Mutating a helical minibinder against a DUF4440 domain protein

The starting design is a 91-residue helical minibinder that lays its second helix across the target, with the third helix adding contacts along one side. The target is a DUF4440 domain-containing protein from an Acidobacteriota bacterium. Nothing here was measured at the bench: the structures and the effects of the mutations all come from structure prediction.

Target sequence: MPRILSWRQRSRREYVGKENDRTQAGQGRCETHFSRTGAGCGVNPLSADKRFFNALIASDTQVLGRILTDDFILIDVMSGSEITKPAFLAAIGSGQVKFKAIEPADNRVRLYQTTAIITGRTQMNGRLGDAPFTSNSRYTHVFVSQQNEWRLATAQGTPIAATTG

Starting binder sequence: MPSVDEFFRELDELERALRRAARSGDPGPVNRLINHMIFFAIRLLAKHAKKGKRAGRRLLRRAARQARRAQRLQRRRRRRRARRRRRRRRR

Folding the sequences together gives this model.
């Protein structure tokens, strides 16, 4: 059975432009395929991850609602609890948790067909109520490609010690 | 979904952990506690976002106070390290 989905045998850069948009039968249009998927936001997984962090900083639950899959789950590693999309949006929309800055670093993207796994580090600055915080984490974000957009399906972060400057 | 009593128990444990971290001098536990407090607040807000339940508001205020204490402890430790580095350079 031939692999009609040619994005599986290409570099990670080419995967971004390969989303299922009826070009599966064609050959040799990897460059033009990318341009045809660039109509909206989230053109590649790293760009979608940046949009997610920016929407958190803006407390923009409308943009977050478009980025998150309907069945999105945030896993809290400290308690083991799952936080659903409606629950997460309600918490962000409350204004009681505010992110001022999120600094991602050391990002690695791994592409598996229509799934992208991003790992990295973040330093987050914000406030809980009126109490400022700084938090450092190693994180995993799993994105899926839906309708030519990368949407966040799962997030999990592990707290780490702050690095010295 | 955790009950209100489970949230109170978890916060009690977090407060005890912060007191231990304050004694240890190790900056790692303080960062973990700050992260834990953030996710505790997200879970609490998710459960009690629309309501004026007194228990939920009490829990959030306590969590915020502990996050402030953790942040102050973290800043104190960073200042101690900075002074030690300056002292070493002046010798």
């Amino acid at each position: 059975m031939p692999r009609i989905l040619s994005w599986r045998q290409r570099s990670r850069r080419e995967y971004v432009g390969k989303e299922n948009d009826r070009t599966q039968a064609g050959q040799g249009r990897c460059e033009t395929h990318f341009s045809r998927t660039g109509a909206g936001c989230g053109v590649n997984p790293l760009s979608a991850d940046k949009r997610f962090f920016n929407a958190l900083i803006a407390s923009d639950t409308q943009v977050l609602g478009r980025i998150l899959t309907d069945d999105f789950i945030l896993i809290d590693v400290m308690s083991g609890s799952e936080i659903t999309k409606p629950a997460f949006l309600a918490a962000i929309g409350s204004g009681q948790v505010k992110f001022k800055a999120i600094e991602p670093a050391d990002n690695r993207v791994r592409l598996y067909q229509t799934t992208a796994i991003i790992t990295g580090r973040t330093q987050m600055n914000g406030r809980l109520g009126d109490a400022p915080f700084t938090s450092n984490s190693r994180y995993t974000h799993v994105f899926v490609s839906q309708q030519n957009e990368w949407r966040l399906a799962t997030a999990q972060g592990t707290p780490i010690a702050a690095t010295t400057g | 979904m955790p009950s209100v009593d489970e949230f109170f128990r978890e916060l009690d444990e977090l407060e005890r952990a912060l007191r231990r971290a304050a004694r240890s001098g190790d900056p790692g536990p303080v960062n973990r506690l700050i992260n834990h407090m953030i996710f505790f607040a997200i879970r609490l807000l998710a459960k009690h976002a629309k309501k004026g339940k007194r228990a939920g508001r009490r829990l959030l205020r306590r969590a915020a106070r502990q996050a402030r204490r953790a942040q102050r402890l973290q800043r104190r430790r960073r200042r101690r390290r900075a002074r030690r580095r300056r002292r070493r350079r002046r010798r």

Toward one end of helix 2, the binder's Arg32 and Asn35 meet target Pro159. In the middle, Ile38 and Phe39 cover target Phe133 and Leu74, respectively, and Arg43 forms a salt bridge with target Asp76. Farther along, Leu45 and Ala46 rest against a target helix. Each mutant is made from, and compared with, the best design so far, which I call the baseline.

1. Arg68Glu reverses a charge on binder helix 3, where the arginine forms a salt bridge with target Asp130 and leans on Ala131. Predicted binding is essentially unchanged, so the baseline stays. The glutamate loses the bridge and only grazes Ala131. This ion pair seems to be worth little, perhaps because water competes well for charges at the rim of an interface.

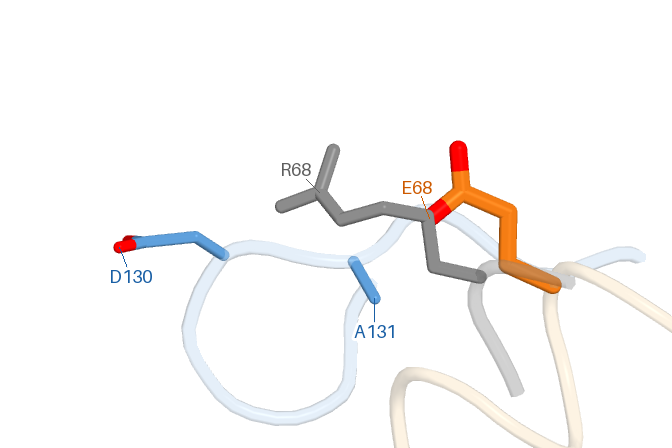
Arg68Glu beside target Asp130 and Ala131, with the old side chain in gray, the new one in orange and target residues in blue. Only one of the repeated predictions is pictured each time, with dashes for its possible hydrogen bonds; the discussion ignores those that don't recur across predictions.

2. Leu45Phe enlarges a helix 2 side chain that sits against target Ala91 and Gln96. The mutant is predicted to bind more weakly and is dropped. It has no reliable docked position, so its contacts can't be read. My guess is that the rigid ring fits poorly in a space that suits leucine.

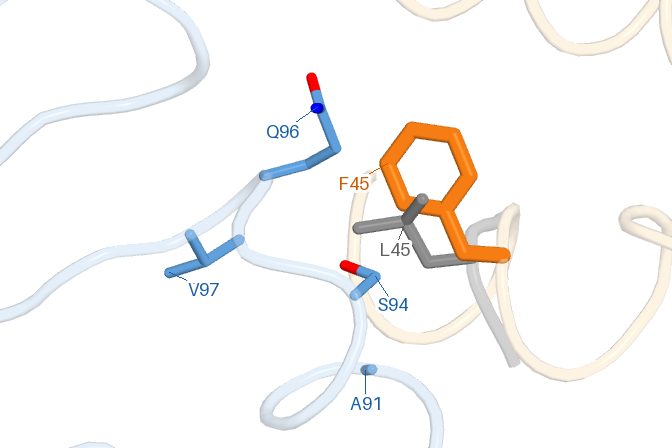
Leu45Phe, overlaid on the baseline's pose, near target Ala91, Ser94, Gln96 and Val97.

3. Phe39Asp replaces the helix 2 ring that lies over target Leu74 and Asp76 with a short acid. This is expected to hurt badly, and the phenylalanine stays. The binder can no longer be placed with confidence. Aspartate would leave Leu74 uncovered and bring a negative charge close to Asp76, and either could account for the result.

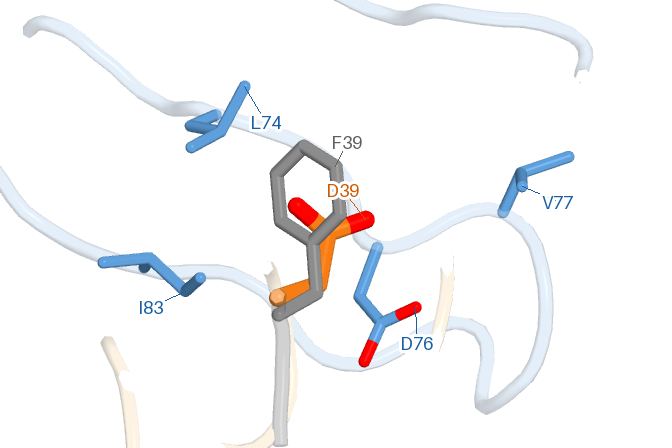
Phe39Asp with target Leu74, Asp76, Val77 and Ile83.

4. Asn31Leu makes a helix 2 position hydrophobic where the asparagine only brushes target Pro159, Ile160 and Ala161. The mutant is predicted to bind much more weakly and is discarded. Its placement is uncertain, and such light starting contacts don't explain so large an effect. Nonpolar neighbors evidently don't guarantee that leucine will suit a site.

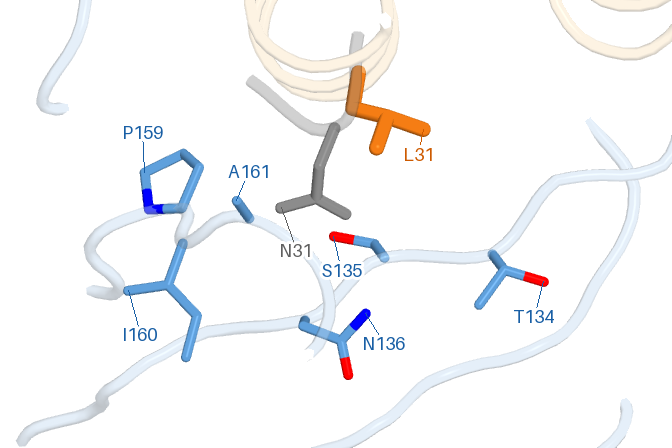
Asn31Leu near target Ser135, Pro159, Ile160 and Ala161.

5. Met37Gln puts a polar amide on helix 2 in place of a methionine that has only glancing contact with target Leu128. It is expected to hurt a great deal, so methionine is retained. No trustworthy complex emerges. The target contact seems too slight to be the cause; the methionine may instead help hold the binder's own helices together.

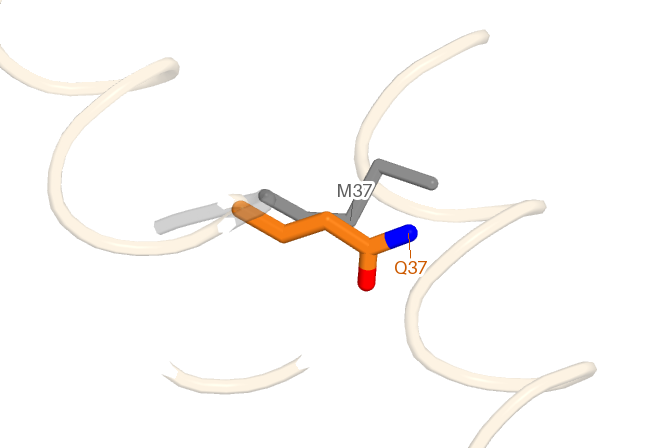
Met37Gln, with no target residue close enough to draw.

6. Ile42Val trims one carbon from a helix 2 residue lying just within reach of target Ile83, Ala91 and Val97. Weaker binding is predicted, and the baseline stands. The mutant's docking is unresolved, but isoleucine plausibly fills a hollow among these nonpolar residues that valine leaves partly empty.

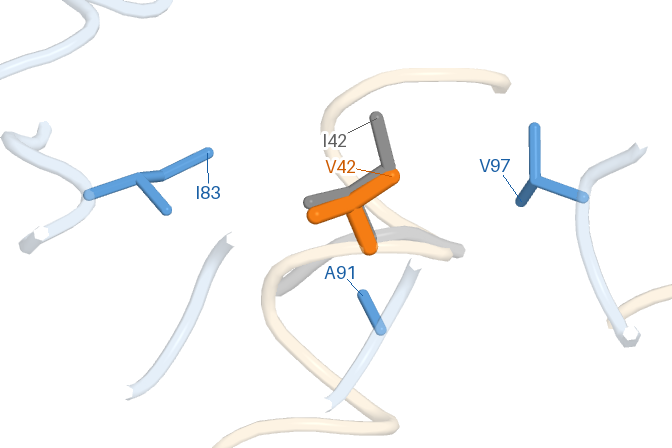
Ile42Val among target Ile83, Ala91 and Val97.

7. Leu60Ile moves the branch point of a helix 3 side chain that rests on target Gln96. The swap is expected to hurt and is not kept. There is no dependable binding arrangement to inspect. Isoleucine branches next to the backbone, which could both alter the fit and make the helix less favorable.

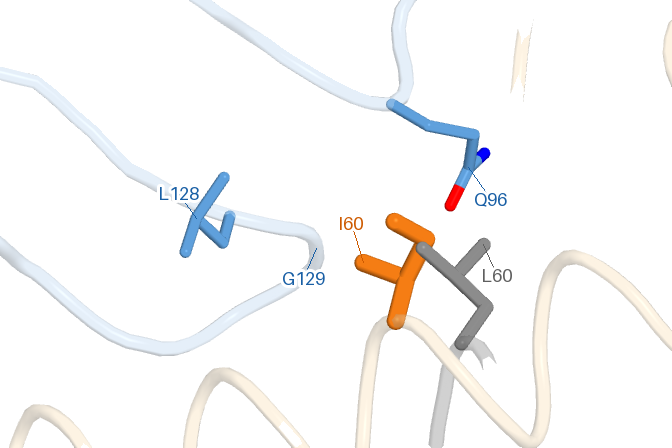
Leu60Ile near target Gln96, Leu128 and Gly129.

8. Ala46Pro changes the small helix 2 residue that meets target Ala87. This mutant is predicted to bind far more weakly, so alanine remains. The model cannot settle on how it docks. Proline lacks a backbone amide hydrogen and probably distorts the helix just where it approaches the target closely.

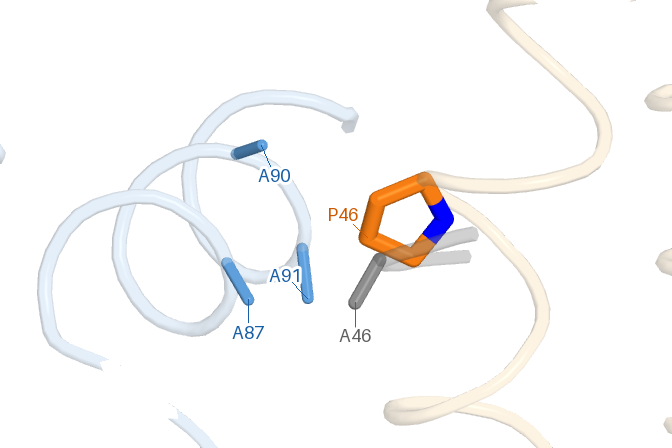
Ala46Pro, overlaid on the baseline's pose, beside target Ala87, Ala90 and Ala91.

9. Ile38Phe introduces a ring in the middle of helix 2, where isoleucine presses against target Phe133. It is expected to hurt severely and is set aside. No convincing docked structure results. Pairing two aromatics can look attractive, but the larger side chain likely crowds a spot that isoleucine already fills.

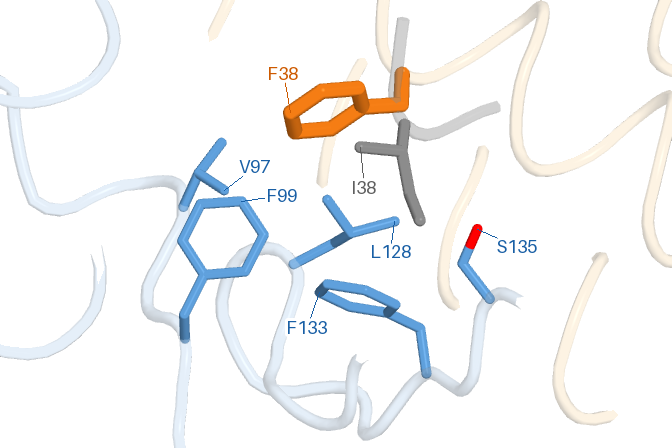
Ile38Phe with target Val97, Phe99, Leu128, Phe133 and Ser135.

10. Met37Glu returns to the helix 2 methionine that skims target Leu128, this time with a charge. Binding is predicted to be much weaker, and the baseline is unchanged. Again the binder's position is uncertain. Since neutral glutamine fares similarly, loss of hydrophobic character is a likelier cause than the charge itself.

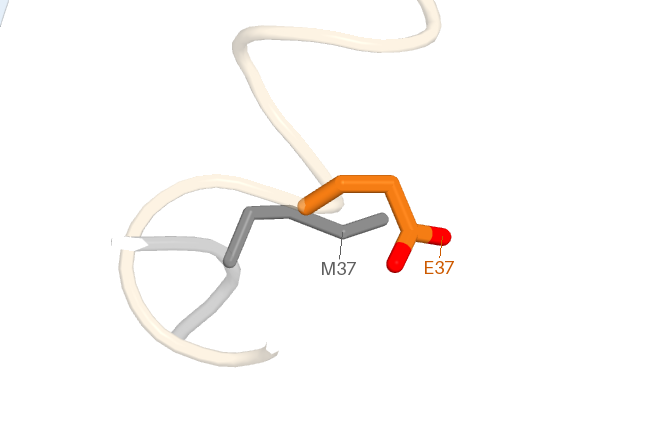
Met37Glu, with no target residue within drawing range.

11. Pro2Gln alters the loop at the binder's N-terminus, where the proline has no consistent contact with the target. The mutant is predicted to bind more tightly and becomes the baseline. Glutamine makes no lasting contact either, so the interface offers no explanation for the gain.

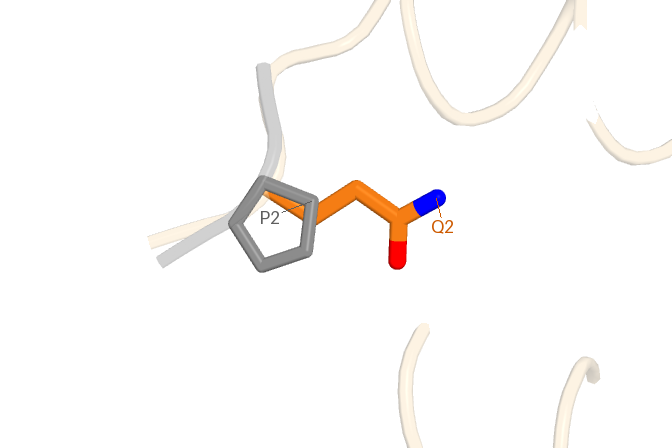
Pro2Gln, with no target residue near enough to show.

12. Asn35Phe replaces a helix 2 residue that hydrogen-bonds to target Ser137 and touches Pro159. The change is expected to help and is carried forward with Pro2Gln. The ring spreads over target Met78, Ser137, Gly157, Thr158 and Pro159, while binder Arg43 gains contact with Ser79. Serine and glycine leave room on this strand surface, and covering it apparently outweighs the lost hydrogen bond.

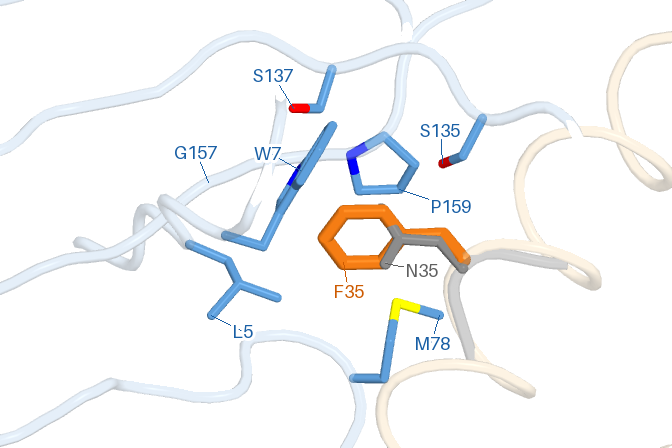
Asn35Phe near target Met78, Ser135, Ser137, Gly157 and Pro159.

13. Ala67Leu lengthens a helix 3 side chain that scarcely reaches target Leu128, Ala131 and Pro132. Tighter binding is predicted, and it joins the other two mutations in the baseline. Leucine nestles against target Leu128, Ala131 and Phe133, probably filling a hydrophobic gap. Contacts shift elsewhere too: binder Leu14, His36 and Arg43 pick up packing with target Met78, Pro159 and Asp76, respectively, while Phe35 leaves Met78 and Phe39 leaves Asp76.

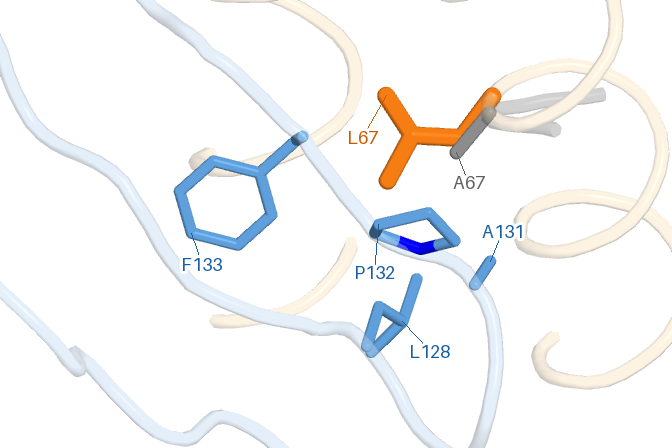
Ala67Leu with target Leu128, Ala131, Pro132 and Phe133.

14. Phe39Pro revisits the helix 2 phenylalanine, which now rests on target Leu74. The mutant is predicted to bind more weakly and is not adopted. Proline touches Asp76 instead, and binder Ile42 gains contact with target Ile83, Phe88 and Ala91. However, binder Arg43 loses its packing against Asp76 and its hydrogen bond to Ser79, and Ala64 parts from target Leu128. Like aspartate, proline removes the ring covering Leu74, a plausible shared cause, and it may also bend the helix.

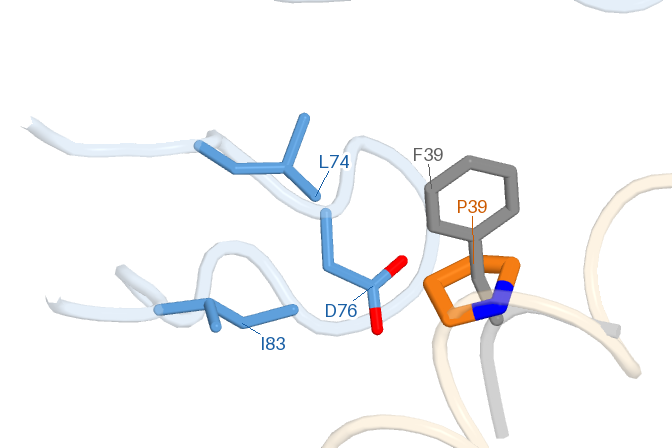
Phe39Pro beside target Leu74, Asp76 and Ile83.

15. His36Met swaps a helix 2 histidine that contacts target Met78 and Pro159 for a flexible nonpolar chain. It is expected to make no real difference, so histidine stays. Methionine keeps only the Met78 contact. Binder Arg32 and Phe35 gain contact with Met78 and Phe39 with Asp76, while Leu14, Phe35 and Arg43 lose packing with Met78, Ser137 and Asp76, respectively. The gains and losses seem to cancel.

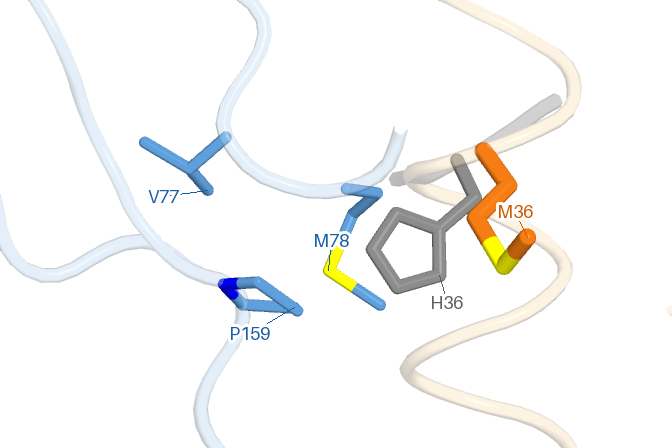
His36Met near target Val77, Met78 and Pro159.

The best design overall is Pro2Gln/Asn35Phe/Ala67Leu. It is predicted to bind much more tightly than the starting design, and its interface is modelled with confidence.

Final binder sequence: MQSVDEFFRELDELERALRRAARSGDPGPVNRLIFHMIFFAIRLLAKHAKKGKRAGRRLLRRAARQLRRAQRLQRRRRRRRARRRRRRRRR

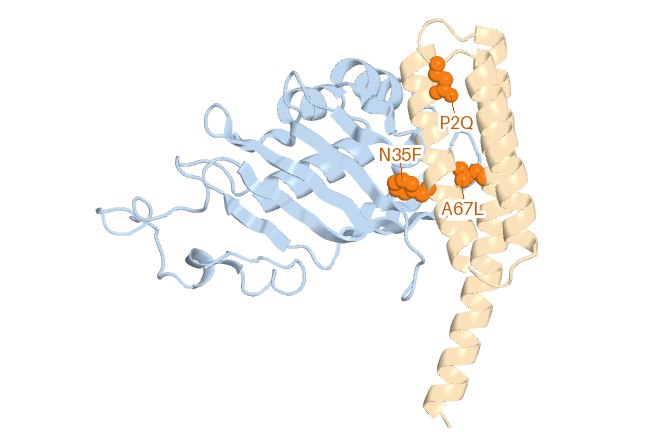
The final complex, with the target in pale blue, the binder in pale orange and the side chains that differ from the start as orange spheres.

For this target, the predictions favor a continuous helix 2 with a closely fitted hydrophobic face. That means an aromatic ring at binder position 35 over target Ser137, Gly157 and Pro159, another at 39 over Leu74, and aliphatic side chains of the right size: Ile38 against target Phe133, Ile42 near Ile83, and Leu45 against Ala91, Gln96 and Val97. Small Ala46 suits the approach to target Ala87. On helix 3, leucines are favored at 60 and 67, both reaching target Leu128.

Among the polar contacts, binder Arg43 with target Asp76 and Ser79, and binder Gln71 with target Thr134, appear in the final model, though neither residue was mutated. Position 68 tolerates a charge reversal, and 36 accepts histidine or methionine. The predictions argue against proline at 39 or 46, an acid at 39, phenylalanine at 38 or 45, valine at 42, isoleucine at 60, leucine at 31 and polar replacements for Met37.